A Minibinder for the Lichenan-Specific Phosphotransferase Enzyme IIA Component

The surface this binder covers is mostly helical, with hydrophobic side chains interspersed among polar and charged ones. It belongs to the lichenan-specific phosphotransferase enzyme IIA component from Bacillota.

Target sequence: MNESSYDIAFELIANAGDSKSESLMAIEAAREFNFEEANSHLEIATEKLSEAHKIQSSLIQNEARGNKVDVNIILVHAQDHLSGAILMKDQADEFIKLYEIINKLIKGEV

Starting binder, 65 residues: SEEEEDFRALLRILAALVEDYGPGIVRAGRRGDQEEAERLAKRLMDQIARAYRRYQRRLARRRAQ

Predicted starting complex, target first:
């Protein structure tokens, strides 16, 4: 078992987890109508997703070169984390828009 | 997929919530009754959060199976 491959997979999971956390913080900030803060968290979530995608691409390229490793369960777990992070970031985008609308309704700015 | 259908169901619930609460919020806001507008908006936002939490739990259960 290649320990370097485990480190890379865990780095992927960590970046995906960080993105999920930032997406949740964005939703929480938007609920309080703190939209600058919400968008700031979304930017960080996007940066963490970008990092996770680079790590995933690195793993795919190594497999294509025949540097295959036996980490199939770890990679599946990492893929699930990345998929969930992408979905949560998209949902945070939509929640920000929704709370912006609600804020305008309160102010009578329909 | 089942996950896509769950998300679409969430979106339908959110749309229904806005339809239910929206007219009251607009009426209160337009007449300057900010306290009532904020009260109704808080109820709407509580319902949205509850719906999202149920969806998240459903999604987590599917991924554990």
């Amino acid at each position: 078992m290649n320990e370097s491959s485990y480190d890379i997979a865990f780095e992927l999971i960590a970046n995906a987890g960080d993105s999920k956390s930032e997406s949740l913080m964005a939703i929480e900030a938007a609920r309080e109508f703190n939209f600058e803060e919400a968008n700031s968290h979304l930017e960080i979530a996007t940066e963490k997703l970008s990092e996770a995608h680079k790590i995933q691409s690195s793993l795919i390229q190594n497999e294509a070169r025949g540097n295959k490793v036996d980490v199939n369960i770890i990679l599946v777990h990492a893929q699930d984390h990345l998929s969930g992070a992408i979905l949560m970031k998209d949902q945070a985008d939509e929640f920000i828009k929704l709370y912006e609308i609600i804020n305008k309704l309160i102010k009578g700015e329909v | 997929s089942e996950e896509e259908e769950d998300f679409r169901a969430l979106l339908r619930i959110l749309a229904a919530l806005v339809e239910d609460y929206g007219p009251g919020i607009v009426r209160a806001g337009r007449r300057g009754d900010q306290e009532e507008a904020e009260r109704l908006a808080k109820r709407l936002m509580d319902q949205i959060a509850r719906a999202y939490r149920r969806y998240q739990r459903r999604l987590a259960r599917r991924r554990a199976q």

Every structure and outcome here is a computational prediction, not a laboratory measurement. Each candidate is built from and compared with the template, the best design so far. Substitutions are always in the binder.

Q: Does phenylalanine in place of Tyr55, in helix 2, make the binder less effective?

A: No, it is predicted to be about equally effective. Losing the hydroxyl removes a hydrogen bond to the target's Gln91, but the ring still rests against that residue. New helix 1 contacts with the target's Leu87, Asp90 and Glu94 may compensate. The template stands.

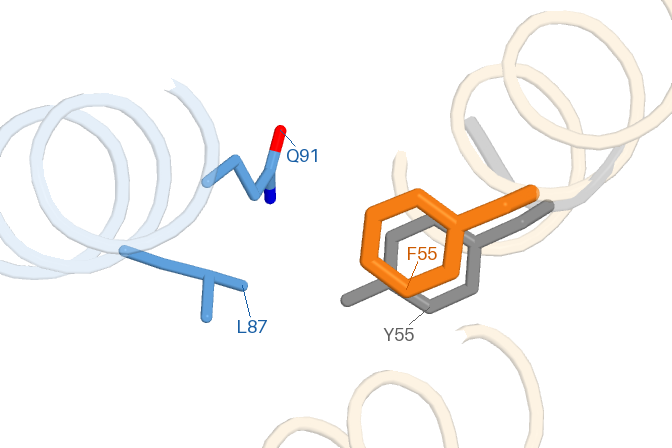
Phenylalanine in place of Tyr55 near the target's Leu87 and Gln91, with the old side chain gray, the new one orange and target residues blue. Each close-up shows one of several predicted models, with close polar atoms joined by dashes; a bond that most other predictions lack is treated as absent in the text.

Q: Suppose glutamine goes in place of Asp46, in helix 2. What happens to binding?

A: Predicted binding decreases, so aspartate stays. It forms a salt bridge with the target's Arg31, which neutral glutamine cannot reproduce. The candidate has no reliable placement, suggesting that the charge pair helps position the binder.

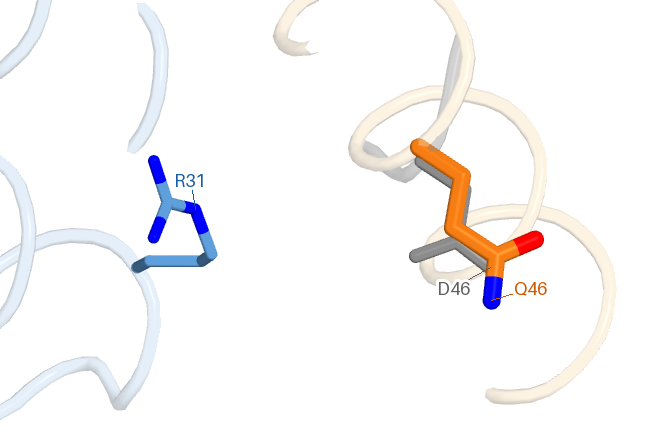
Glutamine in place of Asp46, with the target's Arg31.

Q: Would a candidate with leucine in place of Tyr52, in helix 2, outcompete the template?

A: No, it is predicted to lose heavily, and its docking is uncertain. Tyrosine lies against the target's Gln91 and Phe95 and hydrogen-bonds to Gln91. Leucine offers neither a broad ring nor a hydroxyl, and either loss could matter.

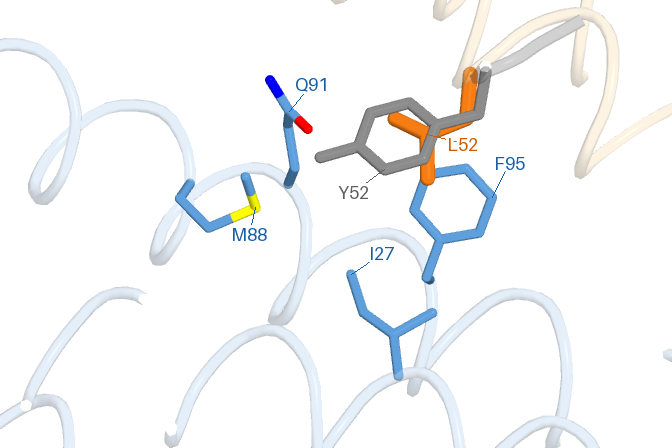
Leucine in place of Tyr52, with the target's Ile27, Met88, Gln91 and Phe95.

Q: Does asparagine in place of Met45, in helix 2, weaken the binder?

A: Yes, the prediction is far worse, with no dependable arrangement of the complex. Methionine nestles among the target's Arg31, Phe33, Tyr99 and Ile102. A short, polar amide probably suits this largely hydrophobic site poorly.

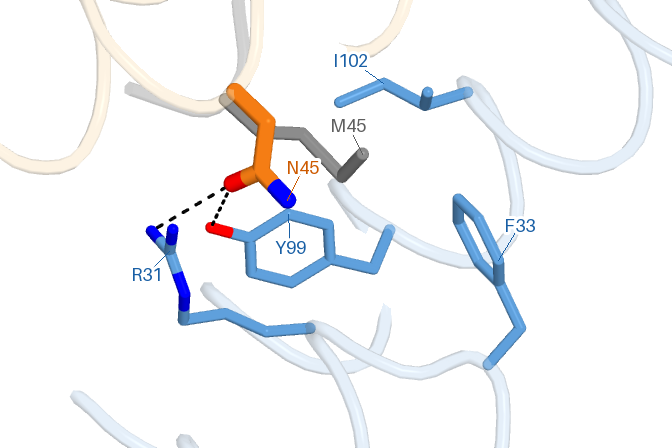
Asparagine in place of Met45, with the target's Arg31, Phe33, Tyr99 and Ile102.

Q: What happens to binding with leucine in place of Phe7, in helix 1?

A: It is predicted to fall, and the candidate is dropped. The ring rests on the target's Gln91, whereas the leucine version cannot be placed with confidence. The smaller side chain may supply too little contact in this template.

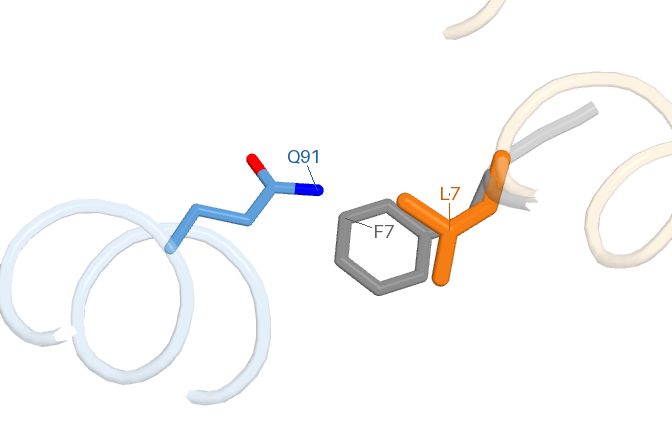
Leucine in place of Phe7, with the target's Gln91.

Q: Would glutamine in place of Glu38, in helix 2, let the candidate beat the template?

A: Plausibly not; the predictions are evenly matched, and glutamate remains. Both side chains only graze the target's Ile106, so the negative charge appears dispensable.

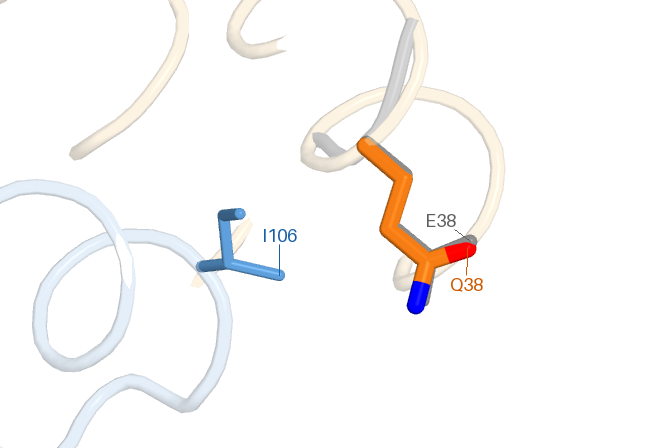
Glutamine in place of Glu38, with the target's Ile106.

Q: Is the binder less effective with alanine in place of Glu38?

A: Yes, much less in the prediction, and its position becomes uncertain. Glutamate's faint contact with the target's Ile106 does not explain so large a drop. Since glutamine is tolerated, length or polarity may matter here.

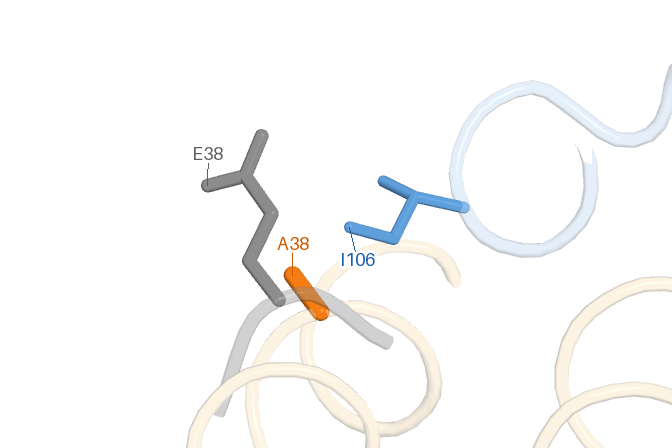
Alanine in place of Glu38, with the target's Ile106.

Q: Suppose leucine goes in place of Ile25, in helix 1. How does binding respond?

A: Predicted binding increases, and this candidate becomes the template. Both residues press against the target's Leu105 and Ile106, a hydrophobic match. Farther away, the binder's Arg63 gains a hydrogen bond to the backbone of the target's Asp80, so the different branching may subtly reseat the binder.

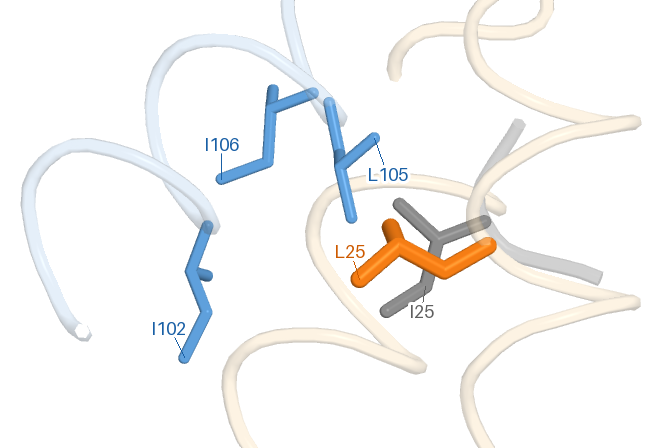
Leucine in place of Ile25, with the target's Ile102, Leu105 and Ile106.

Q: Would isoleucine in place of Glu38, together with methionine in place of Leu44, outcompete the template?

A: No, this helix 2 pair is predicted to lose by a wide margin, with no trustworthy docking. In the template, Glu38 brushes the target's Ile106 and Leu44 sits against its Ile102. Lost polarity or altered packing could be responsible; the two cannot be separated.

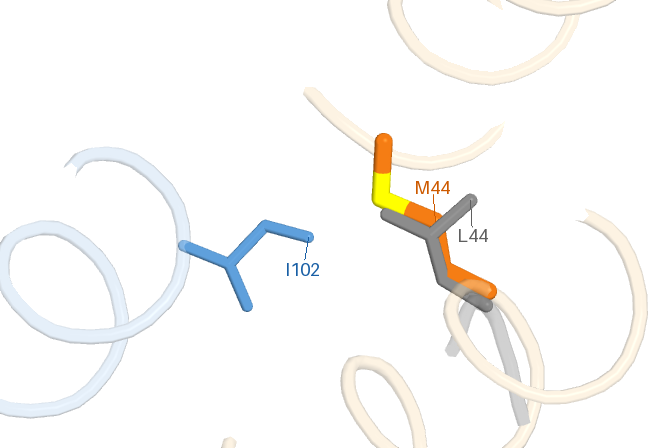
Methionine in place of Leu44, with the target's Ile102.

Q: Does glutamine in place of Glu4, in helix 1, impair the binder?

A: No, predicted binding is about equal, and the template is unchanged. Neither residue makes lasting contact with the target, which probably explains why the charge matters little.

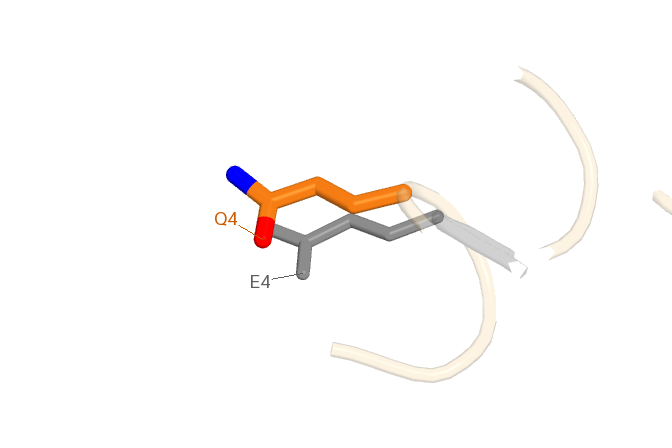
Glutamine in place of Glu4, with no target residue close enough to draw.

Q: What happens to binding with isoleucine in place of Gly29 and leucine in place of Met45?

A: Predicted binding drops sharply, and no convincing placement emerges. Gly29, in helix 1, skims the target's Leu105 through Gly108, where a bulky residue may not fit. Leucine also changes the shape offered to methionine's four target partners. This candidate cannot apportion the blame.

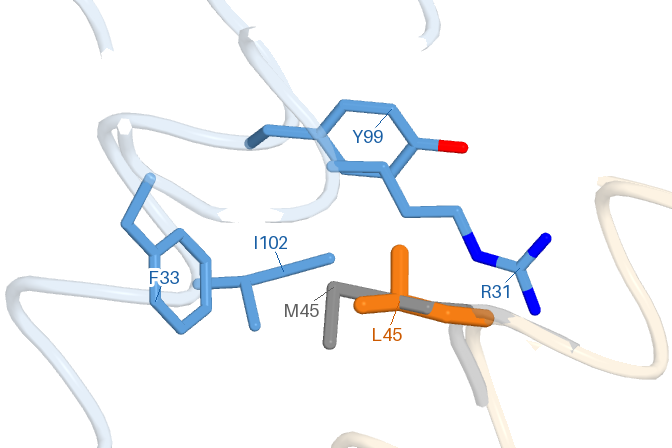
Leucine in place of Met45, with the variant laid onto the earlier design's pose beside the target's Arg31, Phe33, Tyr99 and Ile102.

Q: Would valine in place of Gly29, alone, give an edge over the template?

A: No, it is predicted to fare far worse. The binder adopts a different pose, in which valine has no steady target partner. Glycine, having no side chain, probably permits a close approach to the target's Leu105 through Gly108 that branched residues obstruct.

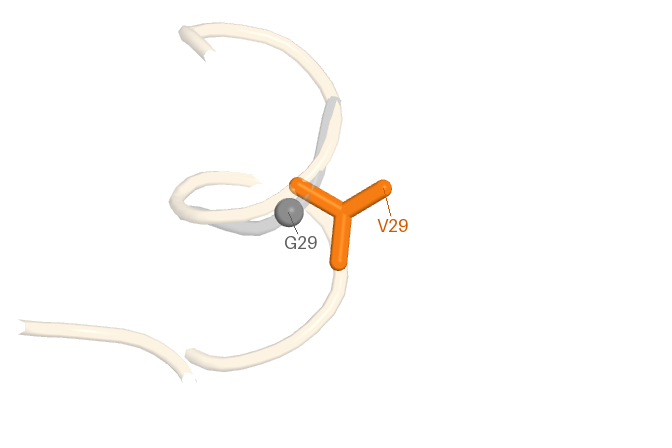
Valine in place of Gly29, with the old binder laid onto the new pose and no target residue close enough to draw.

Q: Does glutamine in place of Val26, in helix 1, make the binder less effective?

A: No, it is predicted to be more effective, and glutamine joins the template. Valine contacts the target's Leu105; glutamine keeps that contact and also reaches Val110. Its extra length may extend the interface while leaving the amide near water.

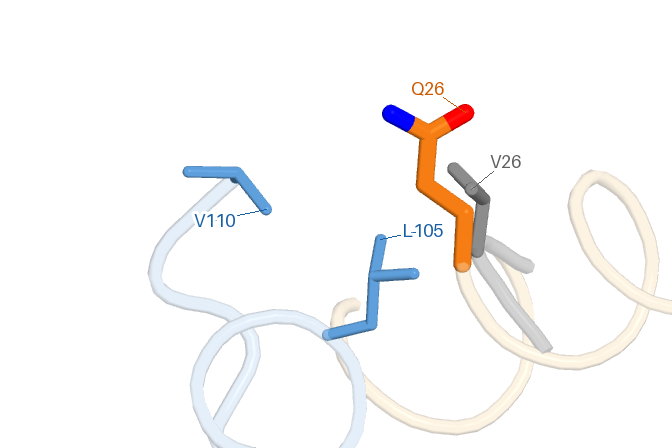
Glutamine in place of Val26, with the target's Leu105 and Val110.

Q: Suppose alanine goes in place of Met45. What becomes of binding?

A: Predicted binding falls steeply, so methionine stays. In this template it fits against the target's Phe33, Tyr99 and Ile102, while alanine merely grazes Arg31 and Tyr99. The binder's Leu25 also loses the target's Ile106, suggesting that an underfilled site loosens packing elsewhere.

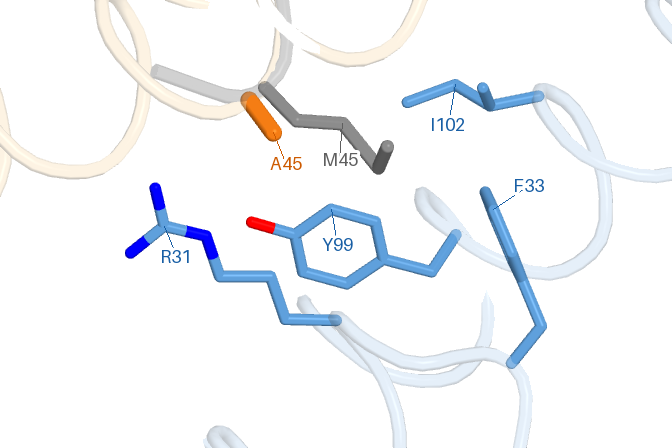
Alanine in place of Met45, with the target's Arg31, Phe33, Tyr99 and Ile102.

Q: Would leucine in place of Phe7, combined with isoleucine in place of Leu25, outcompete the template?

A: Yes, it is predicted to win, and both substitutions carry forward. Leu7 has less contact with the target's Gln91 than the ring did, and Ile25 retains the target's Leu105 and Ile106. The binder's Lys42 approaches the target's Arg31, normally an unfavorable pairing. These contacts do not explain the gain. Each residue was the poorer choice earlier, so context, perhaps Gln26, seems to matter.

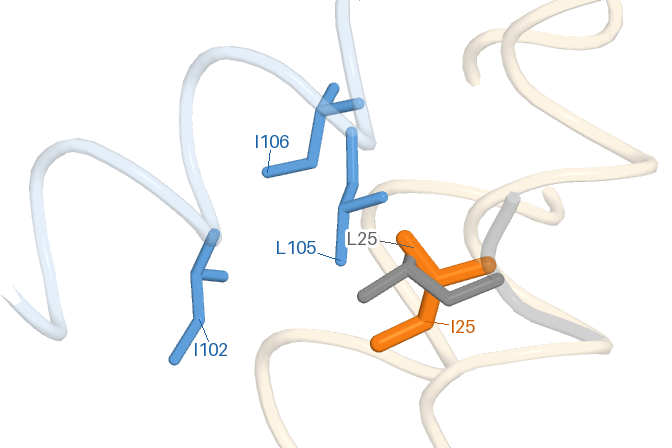
Isoleucine in place of Leu25, with the target's Ile102, Leu105 and Ile106.

Q: Does alanine in place of the binder's own Arg31, in helix 1, reduce its effectiveness?

A: No, the predictions are about level, and arginine is retained. Neither side chain consistently touches the target, so there is apparently little to lose.

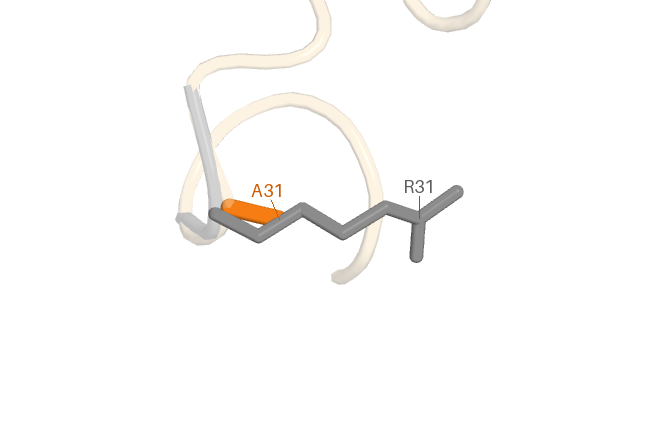
Alanine in place of the binder's Arg31, with no target residue close enough to draw.

Q: What happens to binding with leucine in place of Met45 and phenylalanine in place of Tyr55?

A: Predicted binding stays put, as does the template. Leucine keeps only Tyr99 of methionine's four target partners, and phenylalanine trades the hydrogen bond to the target's Gln91 for simple contact. The binder's Ile48 and Tyr52 lose the target's Phe95 and Ile27, respectively. In possible compensation, helix 1 gains the target's Leu87 and Glu94, and the Lys42 charge conflict disappears. Leucine is thus tolerable at position 45 in this setting.

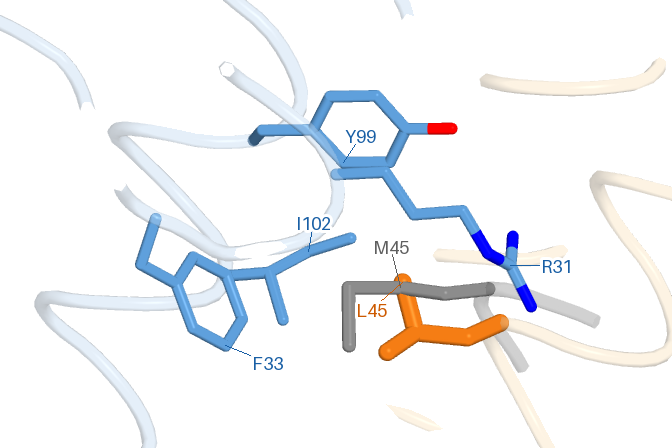
Leucine in place of Met45, with the target's Arg31, Phe33, Tyr99 and Ile102.

The best design overall has leucine in place of Phe7 and glutamine in place of Val26. It is predicted to bind far better than the start, with a confidently modelled interface.

Final sequence: SEEEEDLRALLRILAALVEDYGPGIQRAGRRGDQEEAERLAKRLMDQIARAYRRYQRRLARRRAQ

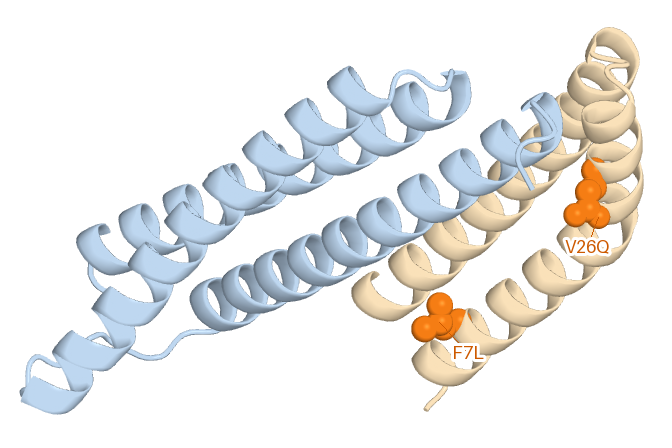
The whole final complex, with the target pale blue, the binder pale orange and side chains that differ from the start as orange spheres.

The predictions favor hydrophobic coverage of the target's helix from Phe95 to Ile106, supplied by the binder's Ile25, Ala37, Ala41, Leu44, Met45 and Ile48. Position 45 wants a sizeable nonpolar side chain, and position 52 favors tyrosine against the target's Gln91 and Phe95. Position 55 accepts either aromatic residue tried, while the preferences at 7 and 25 depend on context.

Around that core, the predictions favor a negative charge at 46 facing the target's Arg31, glutamine at 26 reaching its Val110, glycine at 29, and a long polar residue at 38. They argue against branched side chains at 29, alanine at 38, small or polar residues at 45, glutamine at 46 and leucine at 52.